Shaping a nanobody against the BEN domain of human BEN domain-containing protein 3

This site on the BEN domain of human BEN domain-containing protein 3 poses a mixed chemical problem. Its helices and loops present hydrophobic side chains, backbone groups and charges of both signs. A binder has to cover the greasy parts while finding partners for any polar groups it shields from water.

Target sequence: VPSPYLLSDKEVREIVQQSLSVGNFAARLLVRLFPELFTAENLRLQYNHSGACNKKQLDPTRLRLIRHYVEAVYPVEKMEEVWHYECIPSIDERCRRPNRKK

Starting nanobody: QVQLVESGGGLVQPGGSLRLSCAASGFDFRLYAMIWVRQAPGKGPEWIAYINAGISIFRDDSTKGRFTISRDNAKNTLYLQMTSLKPEDTALYYCARVKGDDPSSLYRGPGTQVTVSS

This is the structural model for those sequences.
């Protein structure tokens, strides 16, 4: 994993402190790990997790890193369900969310 | 259906202690931050503290040294241990979780009354 995307334990804890659910945590990691998509140009609008619906696919390597941090923070036995039904919808919604500059 | 039920409130003298509990059902408790909120008569709701993945965050410095928030994921139960209680802690205490990503939209329980009076 490229070192610009590795988060320290302190950084992960800080993001957990800001988060209100596992999906919210995954969406905050998206913002942290995909900084090029969340500039004023709003490139995020062209992306989703799968590349479906005439969009580009979010970098799968960084998505796997998000999943890694989710697994570390929420060590549950049904992680595949959590990822697909809690995390992925929040990630895709965060790509679509209106930008609030103020 | 999300269900939250608080217990452990009551009448206590200043300086006393209480332990509040919140039993949760209808959702995967482990996946959400759980919140304690209090509401005194004539005042708006006040977020006291929340706990996410074992990390606790206090929103009010006046309670930080006196209250402890914890959870037991095996029992689907949230706790608030209160010590050194003061008359200004008198309020209805309830637990909550967010409905989505908006902190202004909560599922909450009916609450448990805490009254601190001599």
């Amino acid at each position: 994993v490229p070192s610009p995307y590795l988060l320290s334990d302190k950084e992960v804890r800080e993001i957990v402190q800001q988060s209100l659910s596992v999906g919210n945590f995954a969406a905050r990691l998206l913002v942290r790990l995909f900084p090029e998509l969340f500039t004023a140009e709003n490139l995020r609008l062209q992306y989703n997790h799968s590349g479906a619906c005439n969009k580009k696919q979010l970098d799968p390597t960084r998505l796997r890193l998000i999943r890694h941090y989710v697994e570390a923070v929420y060590p549950v036995e049904k992680m595949e369900e959590v990822w697909h039904y809690e995390c992925i919808p929040s990630i895709d919604e965060r790509c679509r969310r209106p930008n609030r500059k103020k | 259906q999300v269900q939250l039920v608080e217990s452990g409130g009551g009448l206590v003298q200043p300086g006393g202690s209480l332990r509040l509990s919140c039993a949760a059902s209808g959702f995967d408790f482990r996946l959400y931050a759980m919140i304690w909120v209090r509401q005194a008569p004539g005042k708006g709701p006040e977020w006291i503290a929340y706990i996410n993945a074992g990390i606790s965050i206090f929103r009010d410095d006046s309670t930080k040294g006196r209250f402890t928030i914890s959870r037991d994921n095996a029992k689907n139960t949230l706790y608030l241990q209160m010590t050194s209680l003061k008359p200004e802690d008198t309020a209805l205490y309830y637990c909550a979780r967010v409905k989505g990503d908006d902190p202004s939209s909560l599922y909450r329980g009916p609450g448990t009354q805490v009254t601190v009076s001599s």

All structures and binding changes here are computed, and none has been measured. Numbering runs sequentially along each chain and follows no antibody scheme. Each variant adds one mutation to the working design, the best nanobody so far, and is compared with it.

Is S105R, in the binder's CDR3 loop, predicted to improve binding to the target?

Result: No, predicted binding is worse. Neither serine nor arginine touches the target steadily, so direct contacts do not explain the drop, although binder Y50 loses its contact with target L20. The working design keeps serine.

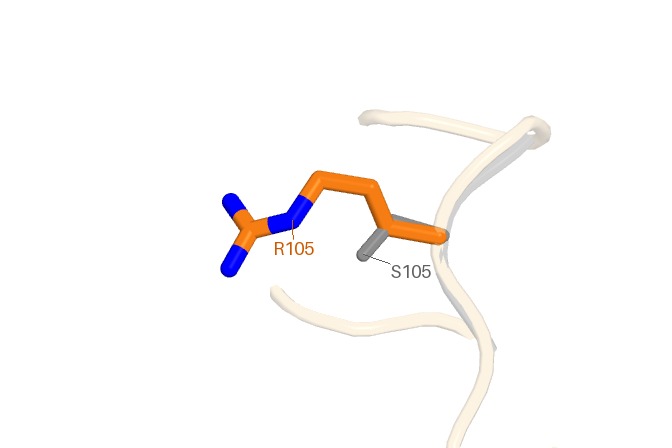
S105R, with the old side chain gray and the new one orange; target residues, blue in these close-ups, are too distant to appear here. Throughout, dashed lines are the polar contacts of just the one model drawn; the text counts only contacts that most of the models share.

Is R30K, in CDR1, expected to increase the binder's affinity for the target?

Result: No; a large decrease is expected. Binder R30 lies against target V76 and forms a salt bridge with target E77, whereas the lysine variant cannot be placed reliably on the target. Lysine keeps the charge, which suggests that arginine's reach or its broad guanidinium group matters. Arginine stays.

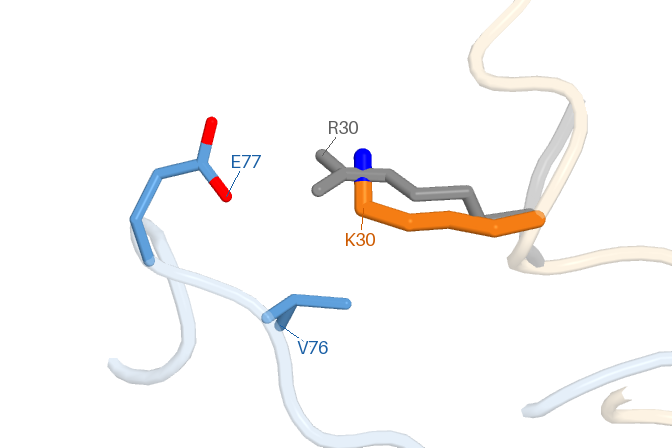
R30K beside target V76 and E77.

Is the CDR2 variant I55G predicted to bind less or more avidly than the working design?

Result: Far less avidly, by prediction. Binder I55 rests against target R13, V16 and Q17, and with glycine the bound arrangement becomes uncertain. Removing the side chain probably costs that packing and may also loosen the loop. Isoleucine is retained.

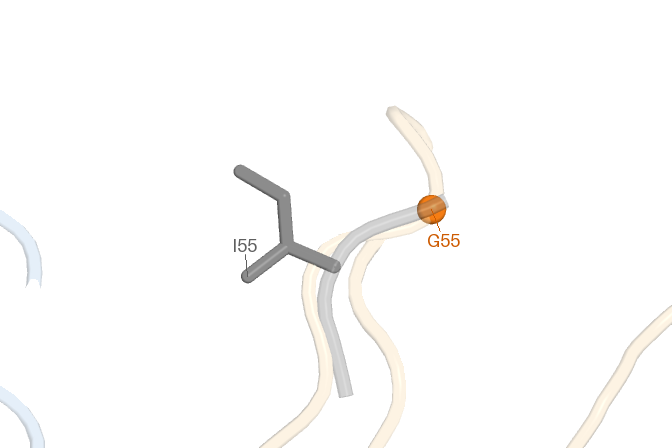
I55G, with the old binder laid onto the new pose and no target residue near enough to draw.

Does A33Y, in CDR1, improve modelled binding?

Result: No, it makes modelled binding much worse. Binder A33 touches target L20, and their backbones share a hydrogen bond. With tyrosine, no dependable complex emerges, plausibly because chains this close leave no room for a ring. Alanine stays.

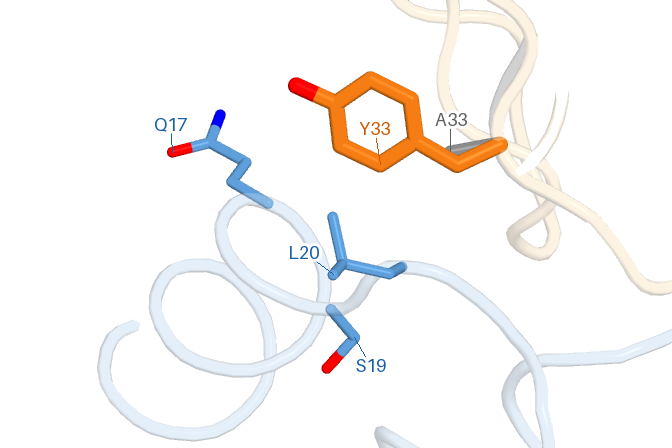
A33Y with target Q17, S19 and L20.

Is D101T, in CDR3, expected to raise affinity?

Result: No; a decrease is expected. Binder D101 contacts target N24 and forms a salt bridge with target R97, though it sits near the like charge of target E93. Threonine only grazes target S90, E93 and R97, and binder N52 loses its hydrogen bond to the backbone of target V16. The salt bridge seems to outweigh the repulsion, and aspartate is kept.

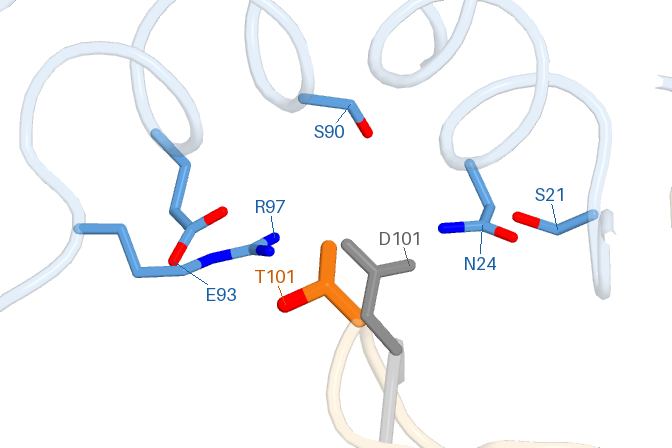
D101T among target S21, N24, S90, E93 and R97.

Is the CDR1 variant R30S computed to bind less or more avidly than the working design?

Result: Less avidly, as computed. Serine gives up arginine's salt bridge to target E77 and merely brushes target Y74 and V76. Binder L31 gains contact with target Y74, and binder Y50 shifts from target L20 to Q17, but these adjustments apparently cannot replace the long, charged side chain. R30 remains.

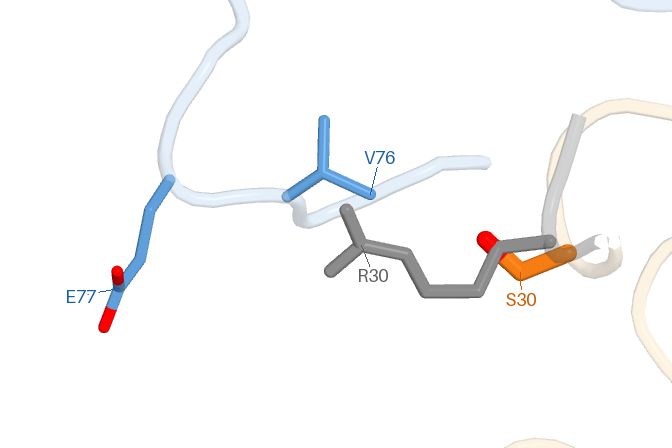
R30S beside target V76 and E77.

Does S104D, in CDR3, improve predicted binding?

Result: No, the prediction is roughly neutral. Neither residue makes lasting contact with the target. Binder Y50 loses contact with target L20 while binder D101 is no longer close to the like charge of target E93, changes that may offset each other. The mutation is not carried forward.

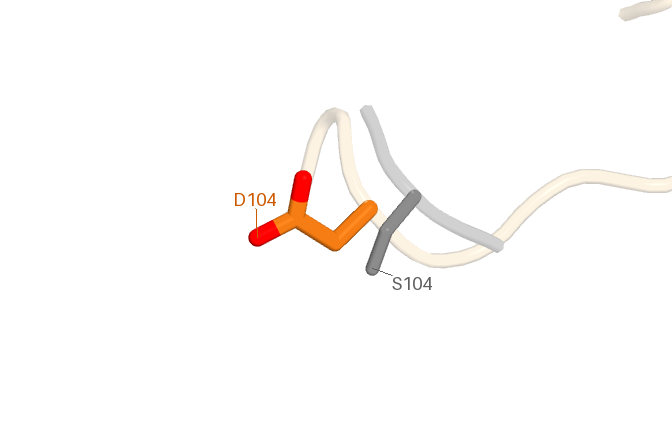
S104D, with no target residue close enough to show.

Is I57Y, in CDR2, expected to increase affinity?

Result: No; a large decrease is expected. Binder I57 leans on target Q17, and the tyrosine variant has no trustworthy bound position. A long aromatic side chain may fit poorly where a compact branched one sits. Isoleucine stays.

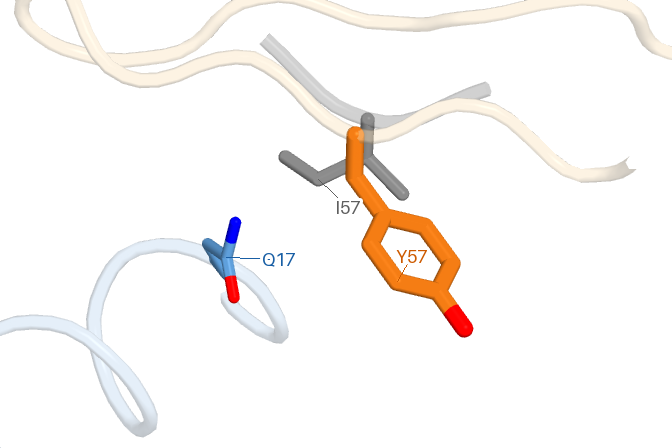
I57Y next to target Q17.

Is the CDR2 variant N52T predicted to bind less or more avidly than the working design?

Result: Less avidly, by prediction. Binder N52 touches target V16 and hydrogen-bonds to target Y74 and to the backbone of target V16 and S19. Threonine simply rests on target Q17. Binder Y50 and I55 find new hydrogen bonds to the target backbone but lose packing. A short hydroxyl side chain probably cannot reproduce the amide's network, and asparagine is retained.

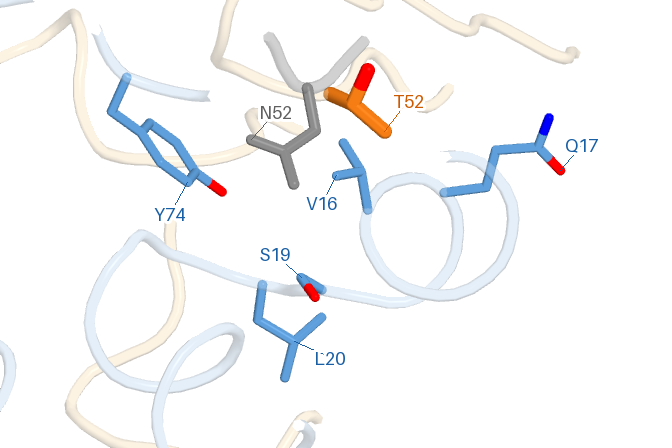
N52T with target V16, Q17, S19, L20 and Y74.

Does I57R, in CDR2, improve modelled binding?

Result: No, modelled binding is worse. Arginine contacts target Q17 as isoleucine does, and binder Y50 and S56 gain interactions with that glutamine, while Y50 loses target L20. These contacts give no clear cause, but together with I57Y the result suggests a preference for a compact nonpolar residue. I57 remains.

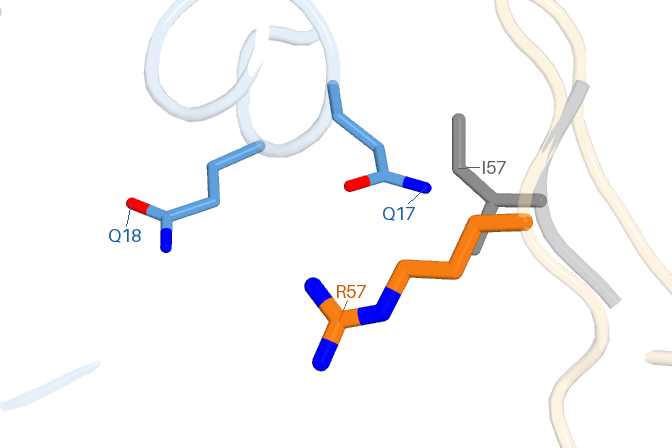
I57R beside target Q17 and Q18.

Is A53I, in CDR2, expected to raise affinity?

Result: Yes, an increase is expected. Alanine scarcely reaches target V16, V73 and Y74, whereas isoleucine settles against them. Binder D101 also gains a hydrogen bond to target N24, and binder N52 loses its bond to target Y74. Covering this hydrophobic patch probably more than repays that loss. A53I joins the working design.

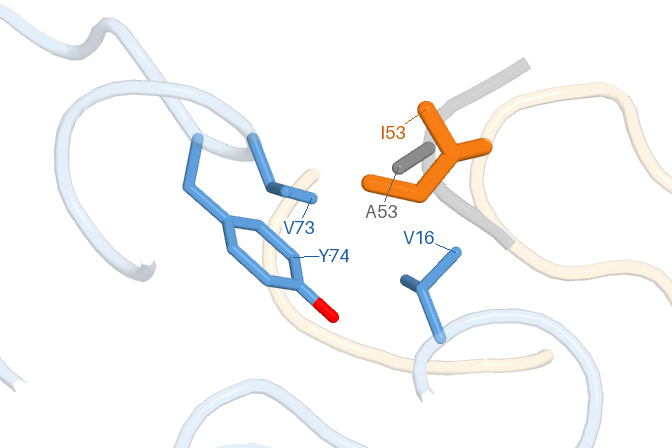
A53I with target V16, V73 and Y74.

Is the CDR3 variant P103M computed to bind less or more avidly than the working design?

Result: More avidly, as computed. Proline only skims target L20, while the longer, flexible methionine lies against it. Better burial of that leucine is the likely benefit, even though binder W47 loses contact with it, binder I53 loses target V16, and binder D101 loses its hydrogen bond to target N24. P103M is carried forward with A53I.

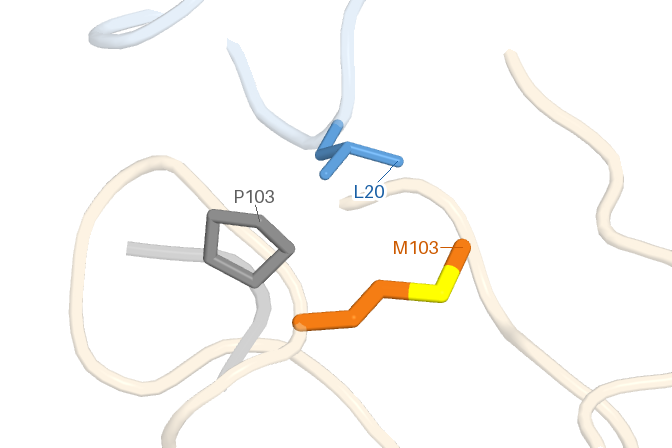
P103M next to target L20.

Does S105R, in CDR3, improve predicted binding in this updated working design?

Result: No, predicted binding is again worse. The position still has no stable contact with the target. Binder D102 gains contact with target K102, and binder Y50 again loses target L20. That loss also accompanies the neutral S104D, so the cause remains unclear. Serine stays.

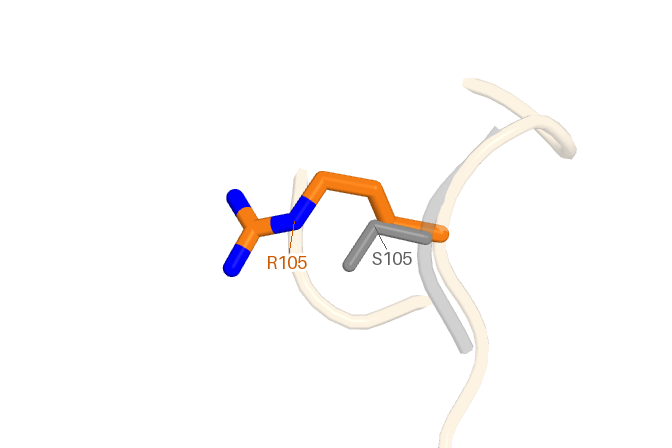
S105R, with no target residue within drawing range.

Is G100L, in CDR3, expected to increase affinity?

Result: No; a large decrease is expected. Glycine makes no persistent contact, while leucine reaches target P89, S90 and E93, and binder Y32, F58 and D101 gain contacts too. However, binder R30 loses target V76, binder Y50 loses target L20, and binder N52 loses its hydrogen bond to the backbone of target S19. The added bulk may unseat the binder, or the loop may need glycine's flexibility. Glycine is kept.

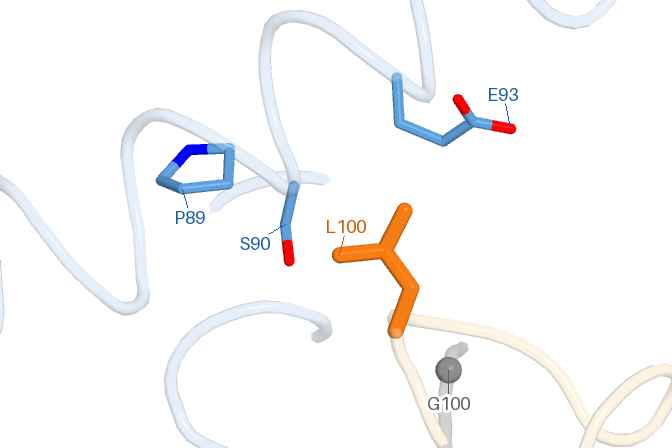
G100L with target P89, S90 and E93.

Is the CDR2 variant I53L predicted to bind less or more avidly than the working design?

Result: More avidly, by prediction. At this stage binder I53 sits firmly against only target Y74, and leucine keeps that contact while also reaching target V16. The residues are the same size, so leucine's branching farther from the backbone probably suits the patch better. Leucine replaces isoleucine in the working design.

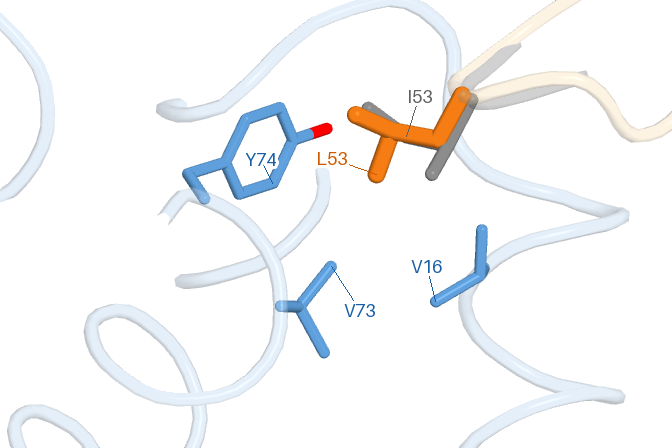
I53L with target V16, V73 and Y74.

Does Y50S, in CDR2, improve modelled binding?

Result: No, it makes modelled binding worse. Binder Y50 covers target L20 and hydrogen-bonds to the backbone of target Q17; serine seems too short to do either. Binder M103 also loses target L20, and new interactions from binder I55 and D101 apparently do not compensate. Tyrosine stays.

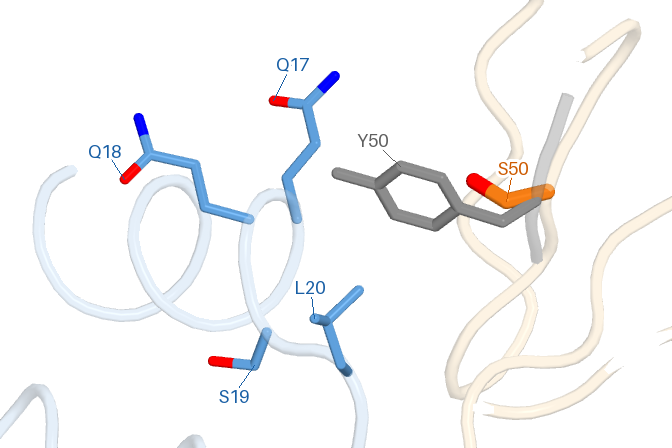
Y50S with target Q17, Q18, S19 and L20.

The best design overall carries A53L and P103M. It is predicted to bind far better than the starting nanobody, and its interface is modelled with confidence.

Final sequence: QVQLVESGGGLVQPGGSLRLSCAASGFDFRLYAMIWVRQAPGKGPEWIAYINLGISIFRDDSTKGRFTISRDNAKNTLYLQMTSLKPEDTALYYCARVKGDDMSSLYRGPGTQVTVSS

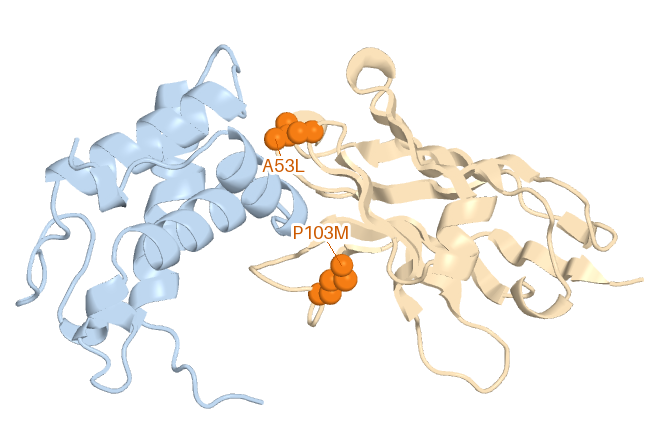
The whole final complex, with the target pale blue, the binder pale orange and the A53L and P103M side chains as orange spheres.

The predictions favor a binder that surrounds target L20 and hydrogen-bonds to the backbone nearby. On the binder, that means a small A33, an aromatic Y50 and nonpolar V98 and M103 around the leucine, with L31, A33, Y50 and the amide of N52 supplying the hydrogen bonds. They also favor aliphatic side chains in CDR2: leucine at 53 against target V16 and Y74, and isoleucines at 55 and 57 against target Q17. The preferred charges pair binder R30 with target E77 and binder D101 with target R97.

The predictions disfavor bulky residues at binder positions 33 and 100, tyrosine or arginine at 57, arginine at 105, and cutting back the side chains at 30, 50 or 55. Even lysine is a poor substitute for R30, and extra contacts appear to be worth little when they displace the packing and hydrogen bonds at the center of the interface.